# Variants of a nanobody against UPF0102 protein ENM58_06780

## The starting design and how it sits

The target is the bacterial UPF0102 protein ENM58_06780, possibly one domain of it. The binder is a nanobody, and both chains are numbered sequentially from the first residue shown.

Target sequence: MFWRRKPLSNVELGRLAERRAEKFLRSRGYKILHRNMRLRGGEIDIVADHKGTLVFVEVKARSSNEFGTPAEGVNERKRKRLINLALEYIARYENEWRDCRFDVVEVYMSRDGKVKQINLIQNAFDAQV

Starting design: QVQLVESGGGLVQAGGSLRLSCAASGRTSGIGMMGWFRQAPGKERDIVAAIILKDGRAYYADSVKGRFTISRDNAKNTVYLQMNSLKPEDTAVYYCNAHTLSSRSFRLRLSWGQGTQVTVSS

Folding the sequences together gives this model.
Amino acid sequence: MFWRRKPLSNVELGRLAERRAEKFLRSRGYKILHRNMRLRGGEIDIVADHKGTLVFVEVKARSSNEFGTPAEGVNERKRKRLINLALEYIARYENEWRDCRFDVVEVYMSRDGKVKQINLIQNAFDAQV
Amino acid sequence: QVQLVESGGGLVQAGGSLRLSCAASGRTSGIGMMGWFRQAPGKERDIVAAIILKDGRAYYADSVKGRFTISRDNAKNTVYLQMNSLKPEDTAVYYCNAHTLSSRSFRLRLSWGQGTQVTVSS
């Protein structure tokens, strides 16, 4: 039975990772437009403006012991899902259409919620060479 | 590269109808969404309608709901804007646009047509 210093749930860790990613993105000149945007096809973790570009950001909470390993690749089904979410967001919420990109923020943290490292990967879903 | 060509504009009396067409050519396989914007003299460019090509979901500005219908013909790579019950305030240059997935990178790139004039007389 846990009574102190218990690990956070995956939901709690994900929520914390999103808060830390948002703070990190602001420090990098991103203007946060929406968080946890619910759409017909799912959720977008963060929608932001960065230097006039509309940016859709996926936040990944990762174990501290995964630091230094390559980010997980993106399959075609995930790419299609992200495109559909982005198009729905633009159609519903953007009065002026513009170029868009997809970024990832990786938040490396321990099970108790201590954040060790945050990595920003701009254009994270580009094809690998 | 996607090229967009609008047609169907013209002069019409208030209460009348027009149908705009936007034909897409070039790298059309990557188009995810097409839309119509308009710009009246001295005003900013405003969204009118959008259609997601994969599933046909359509979205409208409040000012045109119930009067305008966006539709698609995938075989012709063309979208249409049926404009009914036209009002003088609908007078504008109408622009077609498209969001296309870039072939080199996972980004959405915006393309614009050159526009077609719609004039609604009272």

The modelled nanobody covers a target helix (I83 to R92), the loop after it (E94 to D99), a strand (C100 to F102) and a loop near the end of the chain (N123 to Q128). Target W97 is the hub: binder M33, F37, I47, A50, N97, H99 and L110 all pack against it. Binder I52 and L108 reach target L87, while F106 sits among target R79, L82, I83, F102 and F125. Two salt bridges flank this greasy center, binder R57 with target E88 and binder R109 with target D99.

All structures here are computed, and every effect on binding comes from a calculated interface score rather than an experiment.

## G35→A + A50→I

Both changes fall near target W97. G35, in CDR1, makes only slight contact with it, whereas A50, in CDR2, packs against it. The pair is strongly disfavored by the calculation, and the starting design remains the template. The model no longer places the binder with confidence, so there are no new contacts to read. Added bulk in a tight spot is a possible cause, but the two changes are not separated.

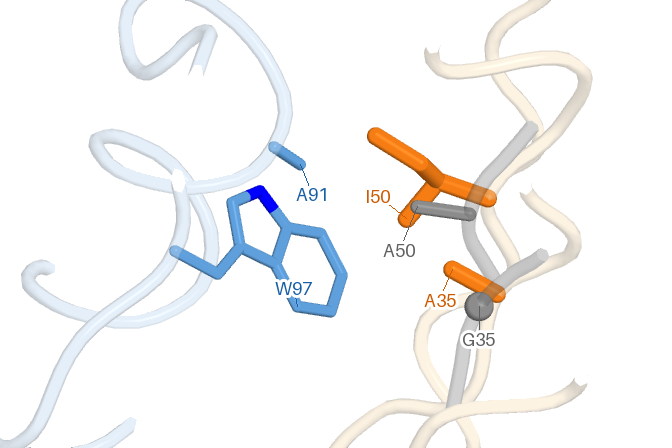
Close-up of G35→A and A50→I with target residues A91 and W97; the old side chains are gray, the new ones orange and the target's residues blue. Here and below, any dashes link polar atoms that lie close in one sampled model; a bond that most other predictions lack is treated as absent in the text.

## Y59→N + S105→N

Y59, in CDR2, packs on target A91 and R92. S105, in CDR3, lightly touches target D126. Predicted affinity falls, and the template is unchanged. N59 keeps only faint contact with A91 and R92, N105 adds a light touch on target N123, and binder I52 loses its packing on L87. Asparagine is smaller than tyrosine and lacks its aromatic ring, which probably contributes.

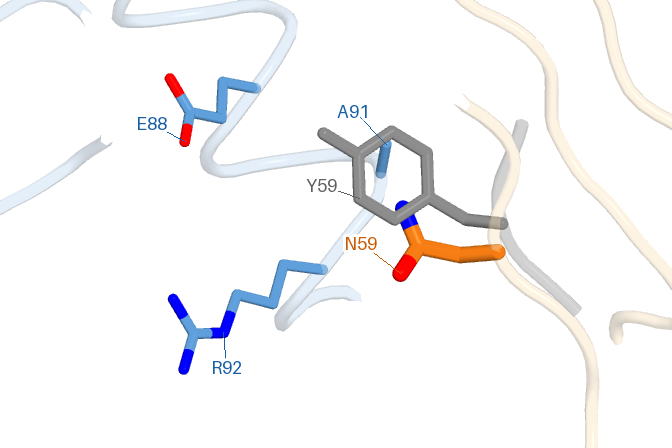
Close-up of Y59→N with target residues E88, A91 and R92.

## G32→V + K54→S

G32, in CDR1, just grazes target L87, and K54, in CDR2, just grazes target N84. This pair is favored by the calculation, and V32 and S54 enter the template. V32 now packs on L87, while S54 touches N84 as lightly as the lysine did. A likely contributor is the new nonpolar side chain against a leucine, though the variant does not isolate it.

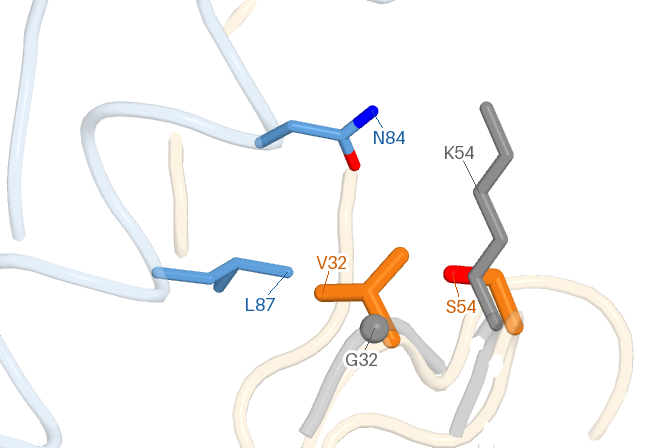
Close-up of G32→V and K54→S with target residues N84 and L87.

## M33→L + S105→T

M33, in CDR1, packs on target L87, I90 and W97; S105 again has only its light touch on D126. Predicted affinity rises, and L33 and T105 join the template. Yet L33 packs on the same three residues, and T105 touches D126 no more closely. Binder A50 gains packing on A91, while H99 loses a hydrogen bond to the backbone of target R98. The contacts do not clearly explain the gain.

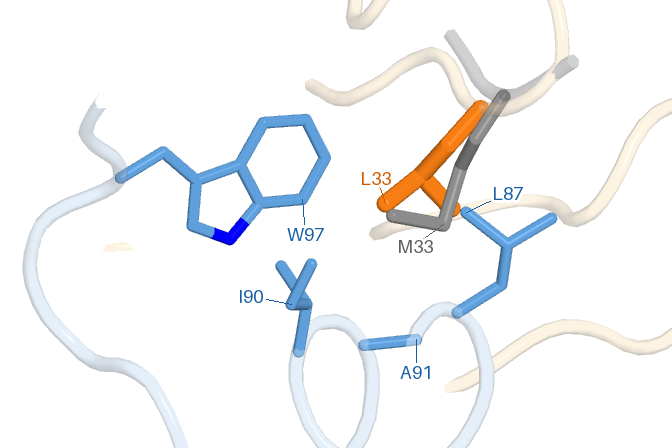
Close-up of M33→L with target residues L87, I90, A91 and W97.

## F106→Y + L110→N

F106, in CDR3, packs on target R79, I83, F102 and F125. L110, also in CDR3, packs on W97 and R98, and its backbone hydrogen-bonds to D99. The calculation rates this variant level with the template, which stays. Y106 keeps all its packing except that on F102, but N110 retains only weak contact and loses the backbone bond. That such losses cost so little is not explained by the contacts.

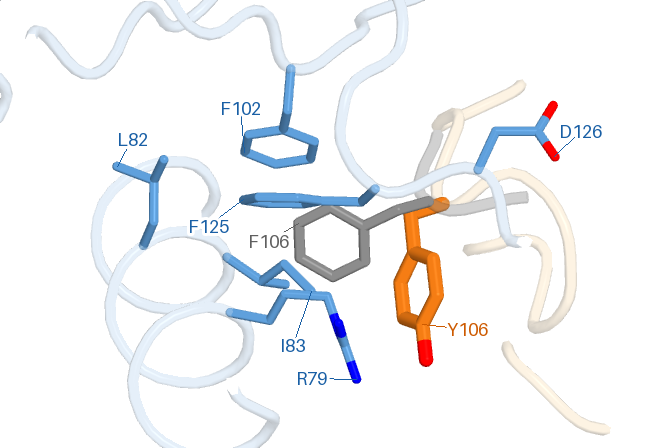
Close-up of F106→Y with target residues R79, L82, I83, F102, F125 and D126.

## L33→I + A50→W

L33 packs on target L87, I90 and W97, and A50 on A91 and W97. Predicted affinity falls, so neither change is kept. I33 loses I90. W50 still packs on A91 and W97 and even adds a side-chain hydrogen bond to the backbone of A91, so the fall comes despite added contact. Tryptophan's size may strain the surrounding fit, but the cost cannot be assigned to it alone.

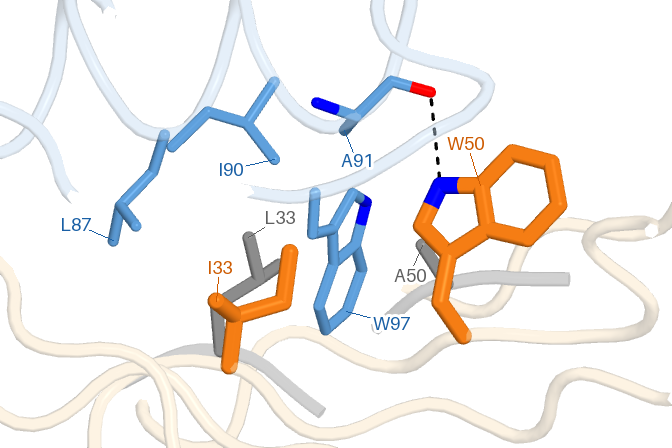
Close-up of L33→I and A50→W with target residues L87, I90, A91 and W97.

## I52→F + R57→H

I52, in CDR2, packs on target L87. R57 forms the salt bridge with target E88 while lying close to the like-charged R40. The pair is disfavored by the calculation, and the template holds. F52 packs on both L87 and E88, but H57 packs on R40 and no longer bridges to E88. Losing that charge pairing is a plausible reason, with the contribution of F52 unresolved.

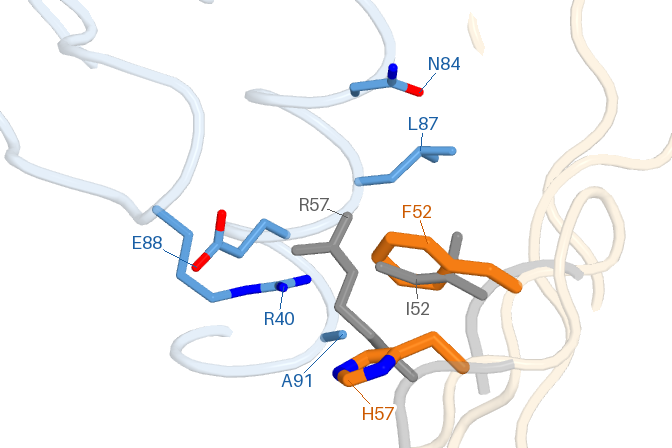
Close-up of I52→F and R57→H with target residues R40, N84, L87, E88 and A91.

## L33→Y + Y59→I

L33 has its nonpolar packing on target L87, I90 and W97; Y59 packs on A91 and R92. Predicted affinity falls steeply, and the template is retained. The model finds no dependable placement for the binder. Tyrosine is larger than leucine and carries a polar hydroxyl, so it may not fit this greasy site, but the loss of Y59 could matter as well.

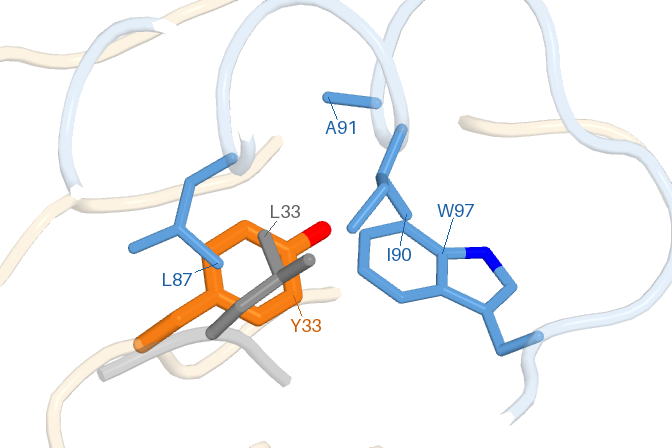
Close-up of L33→Y with target residues L87, I90, A91 and W97.

## M34→F + F106→Q

M34, in CDR1, only brushes target W97, while F106 packs on R79, I83, F102 and F125. The calculation sees essentially no difference, and the template stands. F34 still only brushes W97, and Q106 keeps just F125. Binder H99 gains a side-chain hydrogen bond to the backbone of R98, which may offset some of the lost packing.

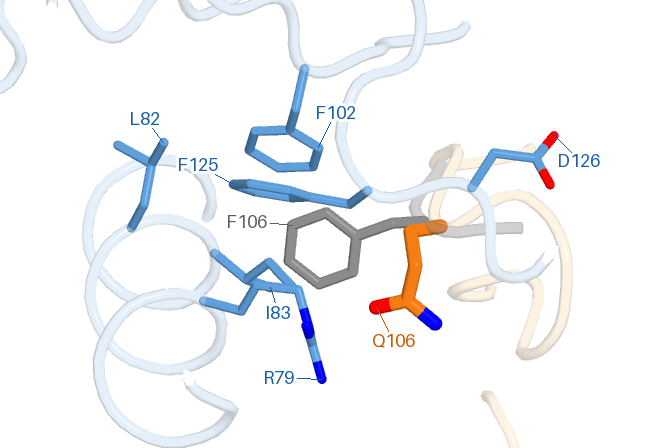
Close-up of F106→Q with target residues R79, L82, I83, F102, F125 and D126.

## L101→M + L110→K

L101, in CDR3, packs on target I83. L110 packs on W97 and R98, with its backbone bonded to D99. Predicted affinity falls, and both leucines stay in the template. M101 still packs on I83, but K110 has only slight contact with D99, and the neighboring salt bridge from binder R109 to D99 disappears. Placing a positive charge near target R98 may be part of the problem.

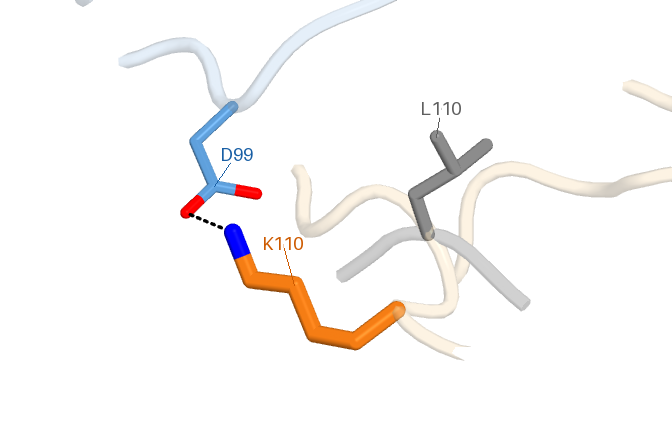
Close-up of L110→K with target residue D99, the earlier binder laid onto the new pose.

## L33→Y + I52→K

Both old residues make nonpolar contacts: L33 with target L87, I90 and W97, and I52 with L87. The calculation strongly disfavors the pair, leaving the template as it was. Again the pose cannot be trusted, so no new contacts are available. K52 would bring a charge to a spot that packs on leucine, a likely handicap, though Y33 is present too.

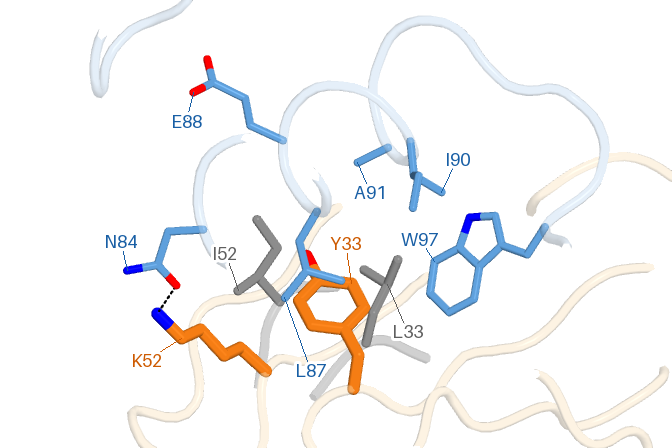
Close-up of L33→Y and I52→K with target residues N84, L87, E88, I90, A91 and W97.

## L33→I + L110→F

L33 packs on target L87, I90 and W97; L110 packs on W97 and R98 and makes its backbone bond to D99. Predicted affinity is practically unchanged, and the template is kept. I33 exchanges I90 for A91, while F110 holds every contact of the leucine and adds packing on D99. Both replacements remain nonpolar, which probably explains why the pair is tolerated.

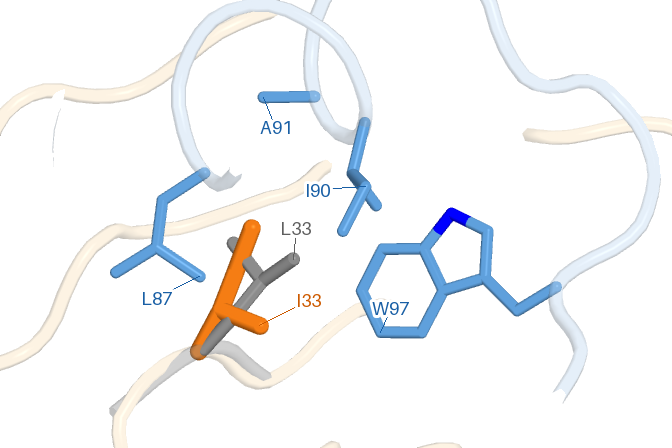
Close-up of L33→I with target residues L87, I90, A91 and W97.

## V32→I + F106→D

V32 packs on target L87, and F106 on R79, I83, F102 and F125. This variant is disfavored by the calculation and is not carried forward. I32 keeps L87, but D106 packs only on F125, and binder L108 loses both I83 and L87. A negative charge close to target D126 may be unwelcome, although I32 cannot be ruled out as a contributor.

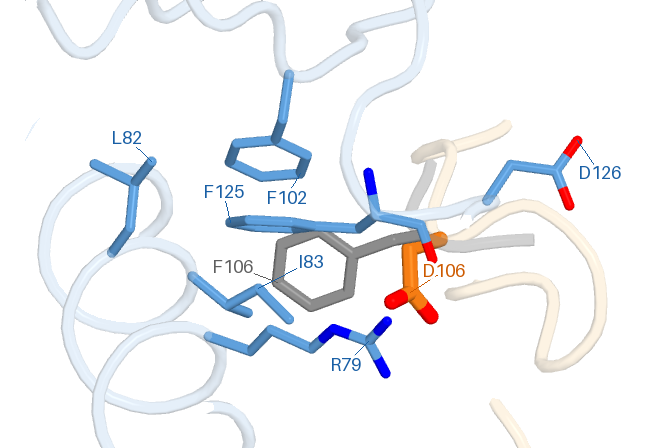
Close-up of F106→D with target residues R79, L82, I83, F102, F125 and D126.

## H99→L + F106→G

H99, in CDR3, packs on target I90 and W97. F106 packs on R79, I83, F102 and F125. The calculation favors the pair, and L99 and G106 enter the template. L99 packs on the same two residues, G106 barely meets F102 and F125, and binder L108 picks up F102 while losing I83. Nonpolar leucine suits I90 and W97, a possible source of the gain, but the share due to G106 is unknown.

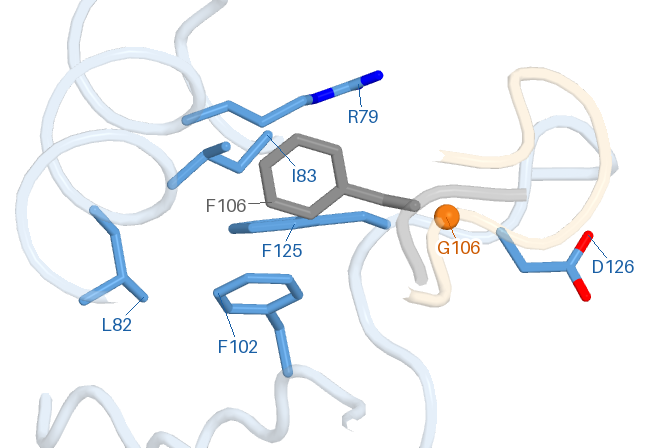
Close-up of F106→G with target residues R79, L82, I83, F102, F125 and D126.

## L99→F + G106→F

L99 packs on target I90 and W97, while G106 has faint contact with F102 and F125. Predicted affinity falls, and the template keeps L99 and G106. F99 extends its packing to R98 and C100, and F106 regains R79 and F125, yet the salt bridge between binder R109 and D99 is lost. More aromatic contact does not pay here, perhaps because the added bulk disturbs its neighbors.

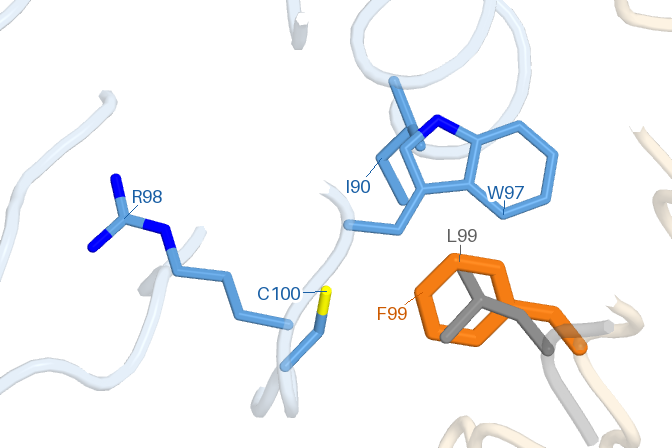
Close-up of L99→F with target residues I90, W97, R98 and C100.

## M34→Y + R109→E

M34 lightly touches target W97, and R109, in CDR3, holds the salt bridge with target D99. The outcome is a near tie, so the template does not change. Y34 touches W97 just as lightly. E109 stays near D99 without the bridge, and binder L33 regains packing on L87. Opposing two negative charges should be unfavorable, so the contacts leave this tie largely unexplained.

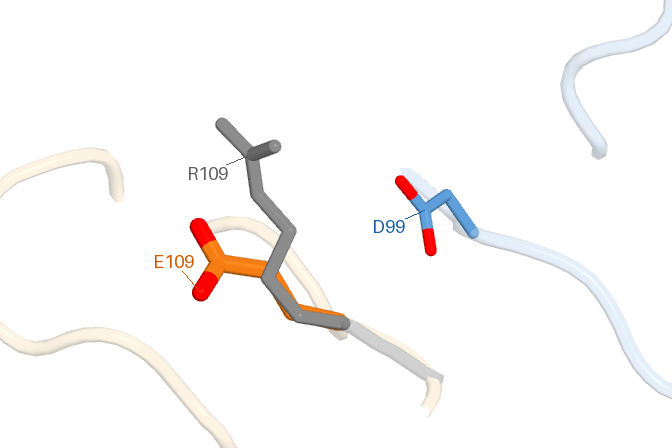
Close-up of R109→E with target residue D99.

## L33→N + A50→D

L33 packs on target I90 and W97, and A50 on A91 and W97. Predicted affinity drops sharply, and the template survives intact. The binder's placement is no longer confident. A polar amide and a negative charge are poor matches for this largely nonpolar patch, the likeliest reading, although the two changes are not separated.

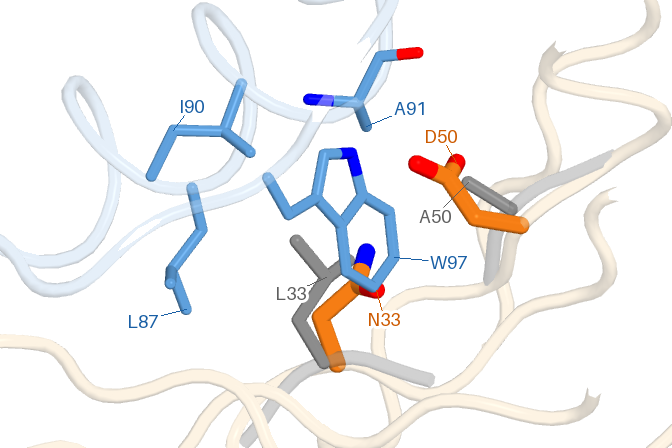
Close-up of L33→N and A50→D with target residues L87, I90, A91 and W97, the variant laid onto the earlier design's pose.

## The best design

The best design combines G32→V, K54→S, M33→L, S105→T, H99→L and F106→G. Its predicted affinity is far above that of the starting design, and its modelled interface is confident.

Final design: QVQLVESGGGLVQAGGSLRLSCAASGRTSGIVLMGWFRQAPGKERDIVAAIILSDGRAYYADSVKGRFTISRDNAKNTVYLQMNSLKPEDTAVYYCNALTLSSRTGRLRLSWGQGTQVTVSS

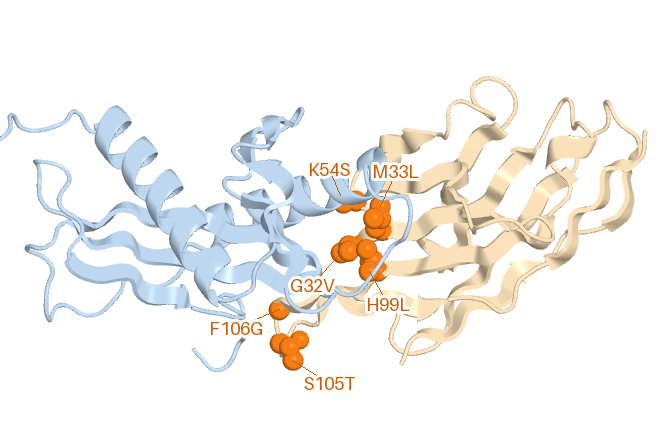
The whole final complex, with the target pale blue, the binder pale orange and the side chains that differ from the start as orange spheres.

## What this target wants from a binder

The predictions favor a compact, nonpolar center around target W97, I90, A91 and L87. Binder positions 32, 33, 50, 52 and 99 line it. Position 33 suits leucine and may tolerate isoleucine; both tyrosine variants and the asparagine variant fare very badly, always with a partner change. Position 50 is best left as alanine, since isoleucine, tryptophan and aspartate all appear in losing pairs. At 99, leucine is favored over phenylalanine, again with position 106 changing alongside.

At the edge, the predictions favor keeping Y59 against A91 and R92, and R57 opposite E88. The R109 bridge to D99 looks less essential, because a variant without it ties.

Contact count alone is a poor guide. Position 106 accepts tyrosine or glutamine and sits in the best design as glycine, while aspartate appears in a losing pair. Position 110 tolerates asparagine or phenylalanine, but lysine accompanies a loss. The safest reading is to avoid charge or excess bulk in the center, and to test paired changes singly before crediting either one.